The target was a peptidase M48 domain-containing protein from Sporocytophaga, or possibly one domain of it. The binding site combined the loop and first helical turn at its N-terminus with a largely hydrophobic helical stretch much further along the chain.

Target sequence: MEMIPIDIDKNLGEQFSYQINESQSQYPVLDPVKNKEVYAYVENIRNQLINSDKIKYKDQFPYTVKIIQDDNTLNAFCVAGGYIYVYTGLIKYVDSESELAGVIAHEIAHAENRHTVKQLAESYGTGVLISLIFGSDFRDLINIGQQLLSLKFSRGDEKEADEYAVEYLYDTPYDPRGVGGFFKKLIKEEKDHNHIPDFLSTHPASQDRIDDINSKWKELGSKEGDTSTEKHREIVKLLNIQK

The starting design was a helical minibinder of 68 residues: SFEEFIKSIQEAVDDYLNDPDGDFDDLEKKVEKMMYDYFRENNPDDDEDFKKILSILKRLLKYLKKLK

Co-folded model of the target and the binder:
Amino acid sequence: MEMIPIDIDKNLGEQFSYQINESQSQYPVLDPVKNKEVYAYVENIRNQLINSDKIKYKDQFPYTVKIIQDDNTLNAFCVAGGYIYVYTGLIKYVDSESELAGVIAHEIAHAENRHTVKQLAESYGTGVLISLIFGSDFRDLINIGQQLLSLKFSRGDEKEADEYAVEYLYDTPYDPRGVGGFFKKLIKEEKDHNHIPDFLSTHPASQDRIDDINSKWKELGSKEGDTSTEKHREIVKLLNIQK
Amino acid sequence: SFEEFIKSIQEAVDDYLNDPDGDFDDLEKKVEKMMYDYFRENNPDDDEDFKKILSILKRLLKYLKKLK
């Protein structure tokens, strides 16, 4: 099927990743040399997810991992073109490796299904895609970049991302329901503290999504996976000692 | 300028998409000429970038044709 050229995702991701990396006051990236064990942990999760047969763009998207030092932000995102950012607040918030893997899988699914480029074309018209072909001047992309981080995906795109997250996890040792466990925690947090966690502002969750995740899991064969918490707790201890 | 160049391509594509009698081959030729003229004036020695970008643009135009 003739589709929007994948080069547009790659160009958008490269430009936006450059902007994030140059904005250290807003996106303070943990030093991978000082934080080798934390990076190895998250990168192993990424490696297992992108090894799935369901990943289409593993040779075109770099699927880099950067960890942003911000204990107050319960979020992760994957920029178009495969640039993964995980906040320390999210790592400290989830209970297990499988829950963290669930969030990362969900974000990879958005990149693999090109939801950002789709939403960009819907919001600004297809003409914006033409400018992205030319690797537009960094100034031209600044406003688009800020809007990309606050994009709200449609219910259909969120459902598609959930389903692919389950499929990616199904091919790993992790329990495939990990993303649902994370949503359960977020919905409880919203009720207990009467505020909307950051992740839910761009990825609204509901019981229906949790039910759909479980239904997809059953459709695939109900494979149970790892839900252990011990390694994850050690990583959180390292984050509390080292930055 | 680059902005005027991009706007010209966007307008040509919009004109095609809004014209029920629009000819896709004419659109491709017009856009290729616009690109050739722009690169000649601004990047005359960058033949590899020209070919790469033109290829991507032609693929995008085929996608947009499908939407019409």
């Amino acid at each position: 099927m003739e589709m929007i050229p994948i080069d547009i995702d790659k160009n958008l991701g490269e430009q936006f990743s450059y902007q994030i990396n140059e904005s250290q006051s807003q996106y303070p990236v943990l030093d991978p040399v000082k934080n080798k064990e934390v990076y190895a942990y998250v990168e192993n999760i990424r490696n297992q997810l992108i090894n799935s047969d369901k990943i289409k763009y593993k040779d075109q998207f770099p699927y880099t991992v950067k960890i942003i030092q911000d204990d107050n932000t319960l979020n992760a995102f994957c920029v178009a073109g495969g640039y993964i950012y995980v906040y320390t607040g999210l790592i400290k918030y989830v209970d297990s490796e499988s829950e963290l893997a669930g969030v990362i899988a969900h974000e990879i699914a958005h990149a693999e299904n090109r939801h950002t480029v789709k939403q960009l074309a819907e919001s600004y018209g297809t003409g914006v895609l033409i400018s992205l072909i030319f690797g537009s001047d960094f100034r031209d992309l600044i406003n688009i970049g800020q809007q990309l981080l606050s994009l709200k995906f449609s219910r259909g795109d969120e459902k598609e991302a959930d389903e692919y997250a389950v499929e990616y996890l199904y091919d790993t040792p992790y329990d495939p329901r990990g993303v649902g466990g994370f949503f359960k925690k977020l919905i409880k947090e919203e009720k207990d503290h009467n505020h909307i966690p950051d992740f839910l502002s761009t990825h609204p969750a509901s019981q229906d999504r949790i039910d759909d995740i479980n239904s997809k899991w059953k459709e695939l064969g109900s494979k149970e996976g790892d839900t252990s918490t011990e390694k994850h707790r050690e990583i959180v201890k390292l984050l509390n000692i080292q930055k | 300028s680059f902005e005027e160049f991009i706007k010209s391509i966007q307008e040509a594509v919009d004109d095609y998409l809004n014209d029920p009698d629009g000819d896709f081959d004419d659109l491709e030729k017009k856009v290729e000429k616009m690109m050739y003229d722009y690169f000649r004036e601004n990047n005359p020695d960058d033949d590899e970038d020209f070919k790469k970008i033109l290829s991507i643009l032609k693929r995008l135009l085929k996608y947009l044709k499908k939407l019409k």

Nothing was measured in a lab: every structure and outcome here is a computer prediction. Each variant was built from, and compared with, the best design so far, called the parent.

## Variant 1: L60M/Y63I

With L60M/Y63I in the binder, the complex was predicted to be far less stable. In the parent, L60 nestled among target P5, I8, L129, I130 and I133, while Y63 lay against target M3 and I4. The variant could not be placed reliably, and either mutation could have been responsible.

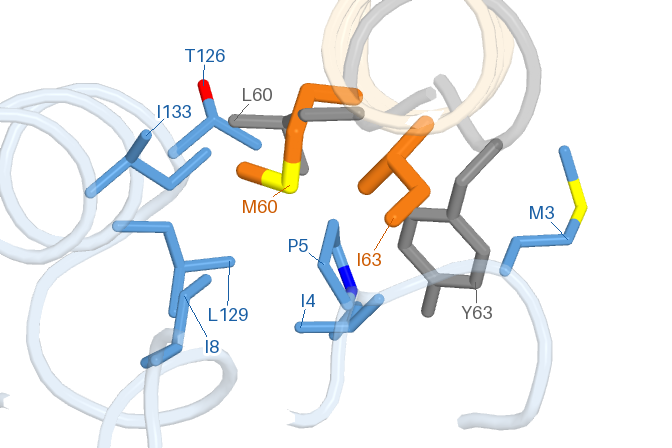
L60M/Y63I near target M3, I4, P5 and I133, with old side chains in gray, new ones in orange and target residues in blue. Only one of the repeated predictions is pictured each time, with dashes for its possible hydrogen bonds; a bond that most other predictions lack is treated as absent in the text.

## Variant 2: I6F/Q10F

With I6F/Q10F in place, the modelled binder engaged the target far worse than the parent did. On binder helix 1, I6 had touched target S131 and F134, and Q10 had hydrogen-bonded to the backbone of target G127. No convincing arrangement emerged, perhaps because two rings were too bulky for so close an approach.

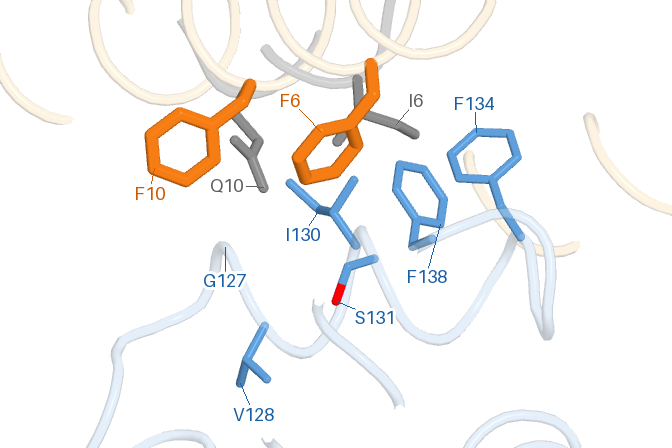
I6F/Q10F beside target G127, S131 and F134.

## Variant 3: R59Q/Y63Q

Introduced into the binder, R59Q/Y63Q severely compromised the predicted affinity. R59 had rested on target P5 and formed a salt bridge with target D7, while Y63 covered target M3 and I4. The pair removed a charge and an aromatic ring at once, leaving the binder's position uncertain.

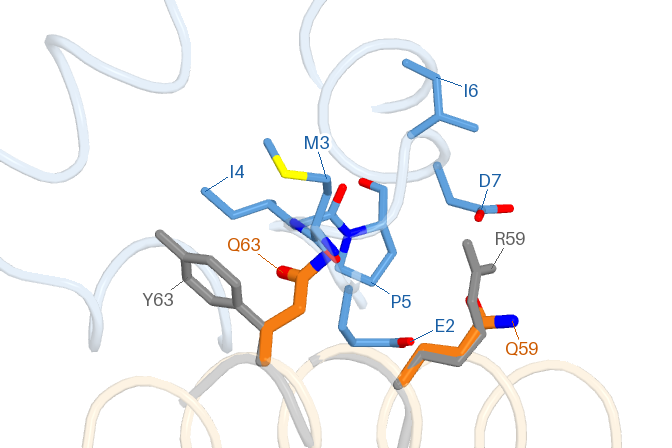
R59Q/Y63Q laid onto the parent's pose, with target M3, I4, P5 and D7.

## Variant 4: K62L

Placed in the parent, K62L appeared unfavorable to predicted binding. The lysine had only grazed target E2, and the leucine just brushed target M3. Binder I6 also lost touch with target S131, but these small shifts did not clearly explain the decline.

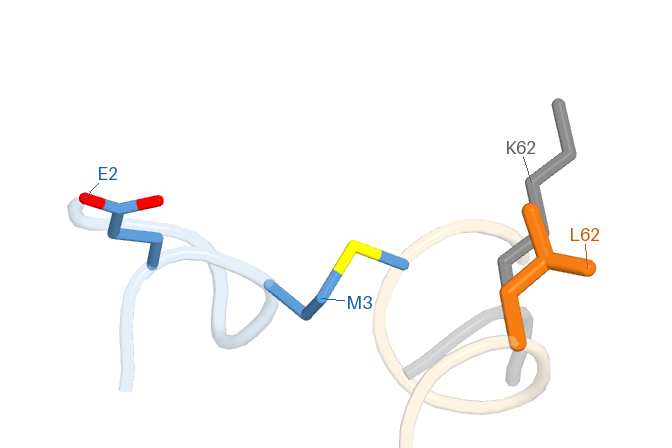
K62L near target E2 and M3.

## Variant 5: I9H

Once the binder acquired I9H, the computed complex was far less stable. I9 had sat against target I130, and the histidine variant found no well-defined binding mode. A polar ring was probably a poor match for this greasy surface.

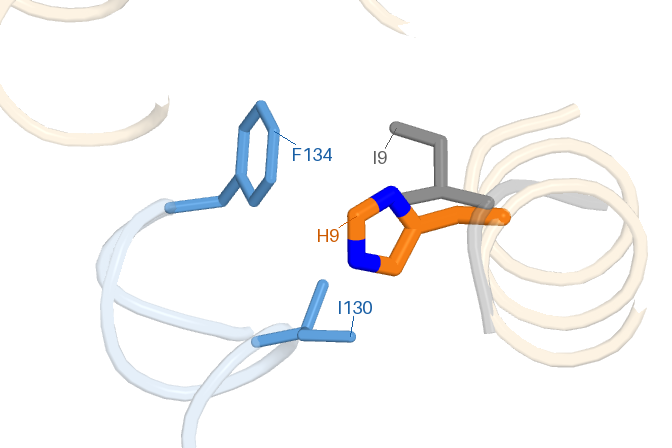
I9H laid onto the parent's pose, beside target I130 and F134.

## Variant 6: L60T/L64K

Carrying L60T/L64K, the binder was expected to hold the target far less well than the parent. L60 had bridged both parts of the site, and L64 had leaned on target T126. The variant had no dependable placement, plausibly because a small polar residue and a charged one could not replace that hydrophobic surface.

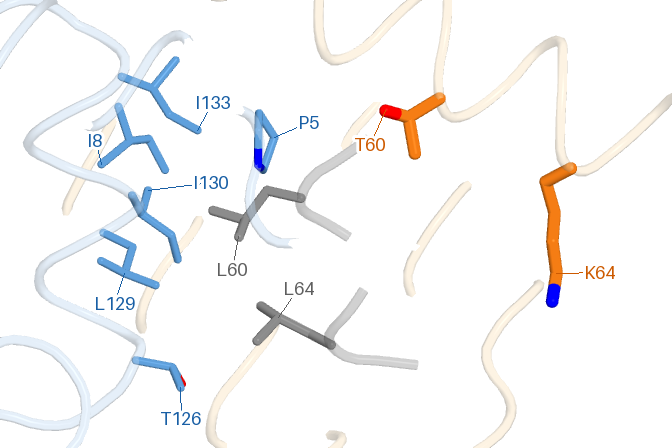
L60T/L64K laid onto the parent's pose, with target P5, T126, L129 and I133.

## Variant 7: I56N/L64V

Introducing I56N/L64V improved the predicted affinity. N56 kept the isoleucine's contacts with target P5, D7 and I133 and added a hydrogen bond to D7, while V64 still met target T126. Binder K52 took over the D7 salt bridge from R59, which now bonded to the backbone of target E2. Binder I9 gained target F134, whereas binder I6 and L57 lost target S131 and I133, respectively.

An amide probably suited the charged aspartate better than a hydrocarbon did, though neither mutation was tested alone. Both were carried forward.

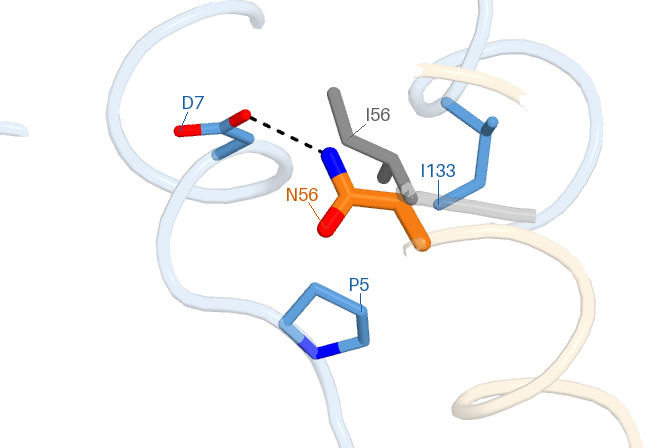
I56N with target P5, D7 and I133.

## Variant 8: F2Y

In the new parent, F2Y looked favorable to predicted binding. The ring stayed against target F134, and the tyrosine added a hydrogen bond to that residue's backbone. The extra hydroxyl likely accounted for the gain, even though binder I9 lost its contact with F134. This variant became the parent.

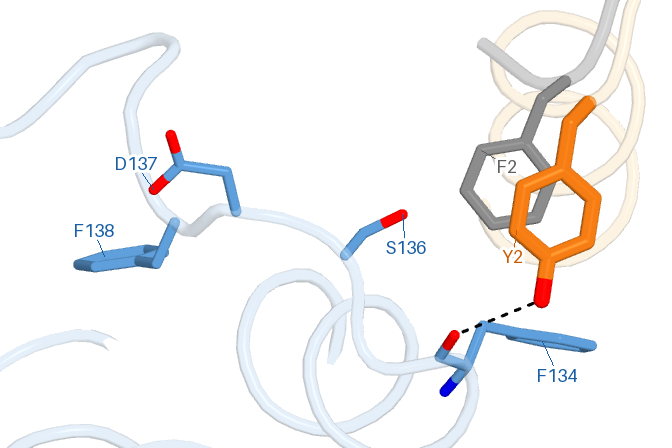
F2Y beside target F134, S136, D137 and F138.

## Variant 9: I53Y

With I53Y added, the complex was predicted to be less stable. I53 had contacted target F134, and the tyrosine reached target I133 as well. Binder I6 regained target S131, but binder Q10 lost a hydrogen bond to that serine, and binder K52 lost its salt bridge to target D7. The larger ring may have nudged the surrounding interface out of place.

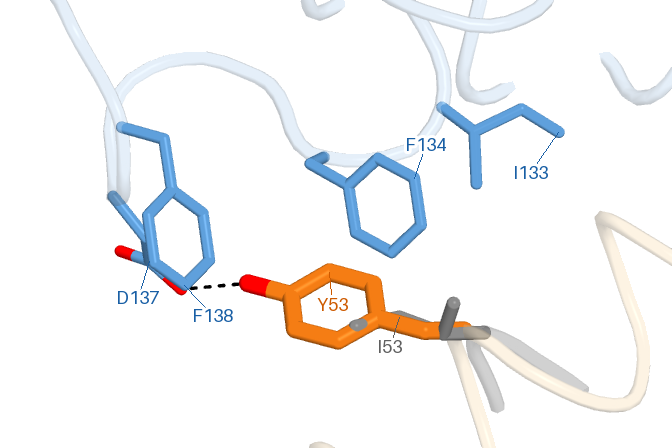
I53Y with target I133, F134, D137 and F138.

## Variant 10: L57F

With L57F in place, modelled engagement was far worse than the parent's. The leucine had touched target I133 and F134, whereas the phenylalanine met I130 and I133. Binder Y2 picked up target F138 but lost its hydrogen bond to the F134 backbone. Extra bulk seemed to disturb the fit, despite being hydrophobic.

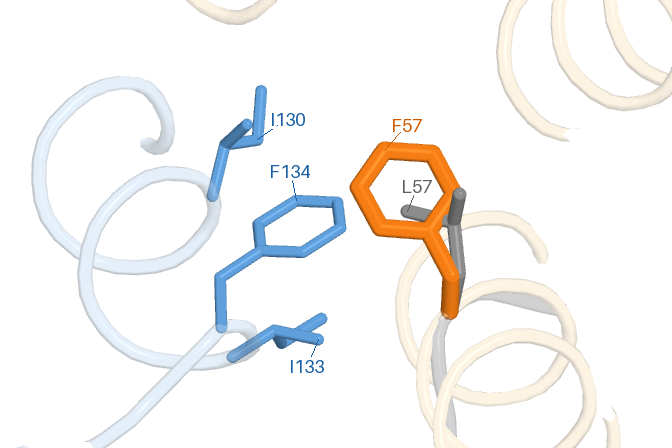
L57F among target I130, I133 and F134.

## Variant 11: K52R

Introduced into the binder, K52R roughly conserved the predicted affinity. Arginine formed a salt bridge with target D7 just as lysine had, suggesting that either positive side chain could serve. The parent kept its lysine.

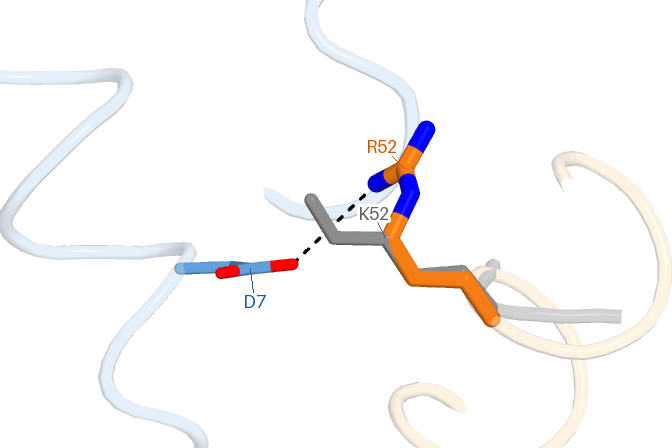
K52R next to target D7.

## Variant 12: E3L/M35G

The pair E3L/M35G appeared strongly unfavorable to computed binding. In the parent, E3 formed a salt bridge with target R139, and M35 reached from helix 2 to target F134. The variant's position was unresolved. Both interactions were presumably lost, and glycine can also weaken a helix, but these effects could not be separated.

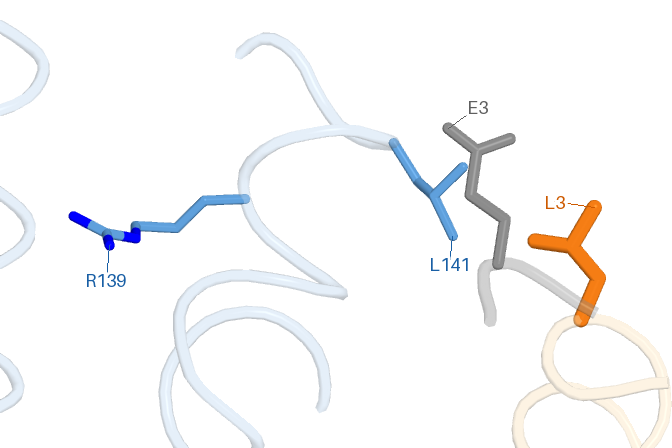
E3L near target R139 and L141.

## Variant 13: I53L/Y63L

When the binder acquired I53L/Y63L, the predicted complex became far less stable. I53 had met target F134, and Y63 target M3 and I4, but the variant settled into no reliable arrangement. Every replacement of Y63 had now accompanied a large loss, hinting that its ring mattered, although a second mutation was always present.

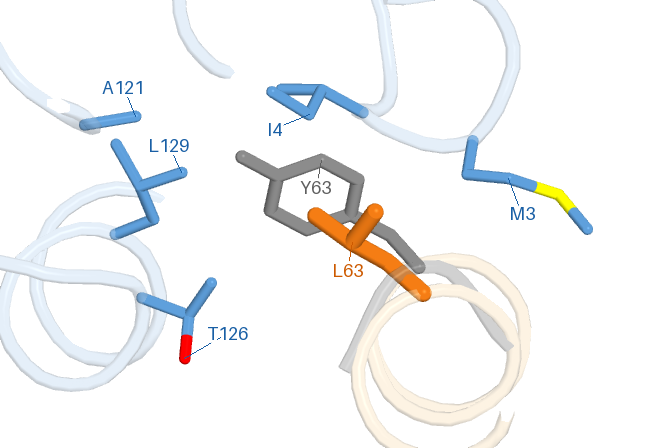
Y63L with target M3, I4, A121, T126 and L129.

## Variant 14: R59Q/K66R

With R59Q/K66R in place, the binder was predicted to engage the target better than the parent did. Q59 kept the arginine's contact with target P5 and its hydrogen bond to the E2 backbone, and it also touched target M3 and bonded to its backbone. R66 rested on M3 as the lysine had.

Glutamine can both donate and accept hydrogen bonds, which may suit an exposed loop, though K66R could have contributed too. The result also cast suspicion on Y63Q in variant 3. Both R59Q and K66R joined the parent.

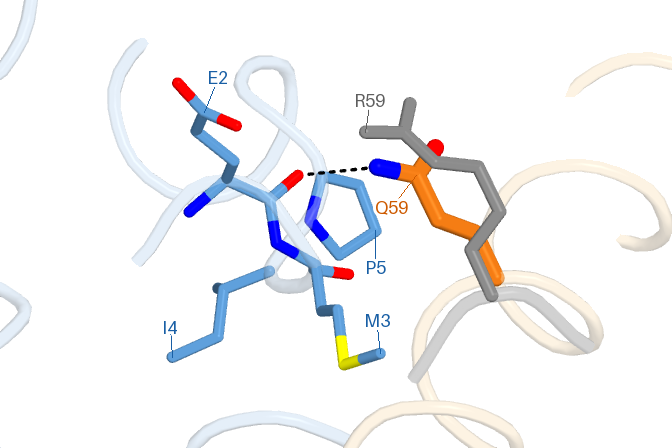
R59Q alongside target E2, M3, I4 and P5.

## Variant 15: F5V/I53Y

Introducing F5V/I53Y left the computed affinity about the same. F5 had touched target F134, while V5 made no consistent contact. Y53 extended beyond target F134 to I133 and D137, hydrogen-bonding to D137 and the F134 backbone. Binder Y2 gained contact with D137 but lost its own bond to that backbone, and binder K52 lost its salt bridge. Gains and losses apparently cancelled, and the parent was retained.

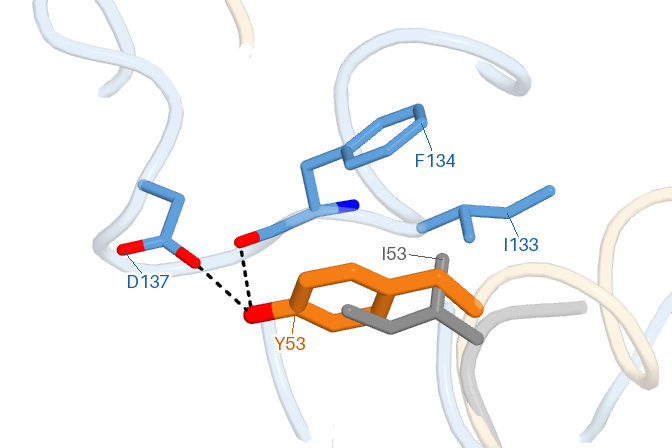
I53Y, from the paired mutations, with target I133, F134 and D137.

## Variant 16: I53Y

Placed alone in the current parent, I53Y seemed unfavorable to predicted binding. The tyrosine added target I133 to the F134 contact but made neither hydrogen bond seen in variant 15. Binder K52 lost its bridge to target D7, as in every Y53 variant, so that loss alone could not explain the differing outcomes. Shrinking binder F5 may have given the tyrosine room to make compensating bonds. The parent kept I53.

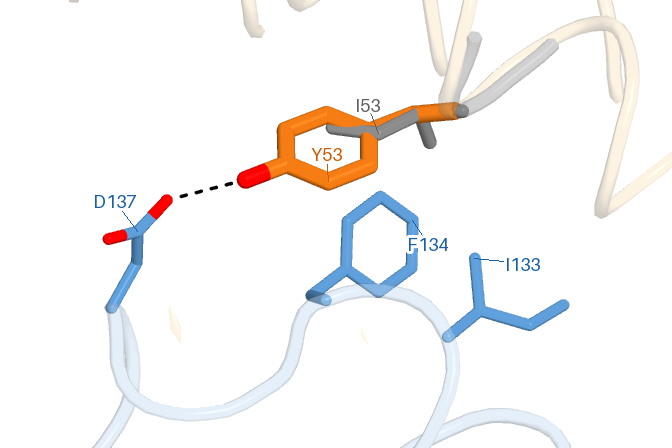
I53Y beside target I133, F134 and D137.

## What this target wants from a binder

The best design was variant 14, which carried F2Y/I56N/R59Q/L64V/K66R. It had a confidently modelled interface and was predicted to bind far better than the start.

Final sequence: SYEEFIKSIQEAVDDYLNDPDGDFDDLEKKVEKMMYDYFRENNPDDDEDFKKILSNLKQLLKYVKRLK

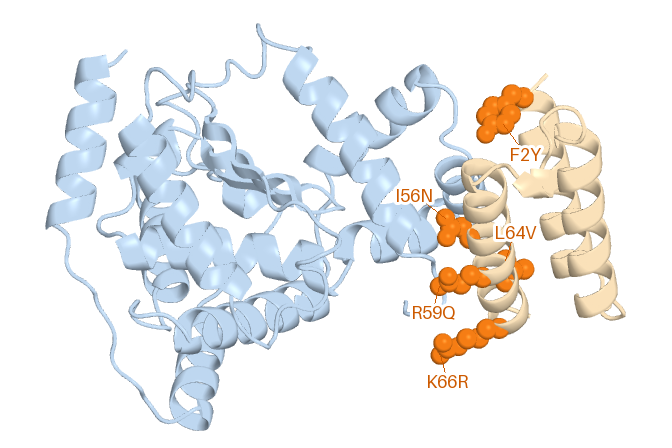
The whole final complex, with the target in pale blue, the binder in pale orange and side chains that differ from the start as orange spheres.

The predictions favored a closely fitted hydrophobic center. Binder Y2, F5, I6, M35, I53 and L57 surrounded target F134, while binder I9 and V13 covered target I130. Binder L60 linked the target's helix to its N-terminal loop, with the aromatic Y63 over target M3 and I4 and the aliphatic V64 at target T126.

Around that center, they favored neutral hydrogen-bonding side chains on the binder: Y2 for the backbone of target F134, Q10 for target G127 and S131, N56 for target D7, and Q59 for the backbone of target E2 and M3. Either lysine or arginine at binder position 52 could pair with D7.

They argued against a polar ring at binder position 9, leucine at 62, and aromatic bulk at 57, or at 53 without a compensating change. Replacing L60 or Y63 also looked risky, as did phenylalanines at 6 and 10 or stripping away E3 and M35, though that evidence came only from paired mutations.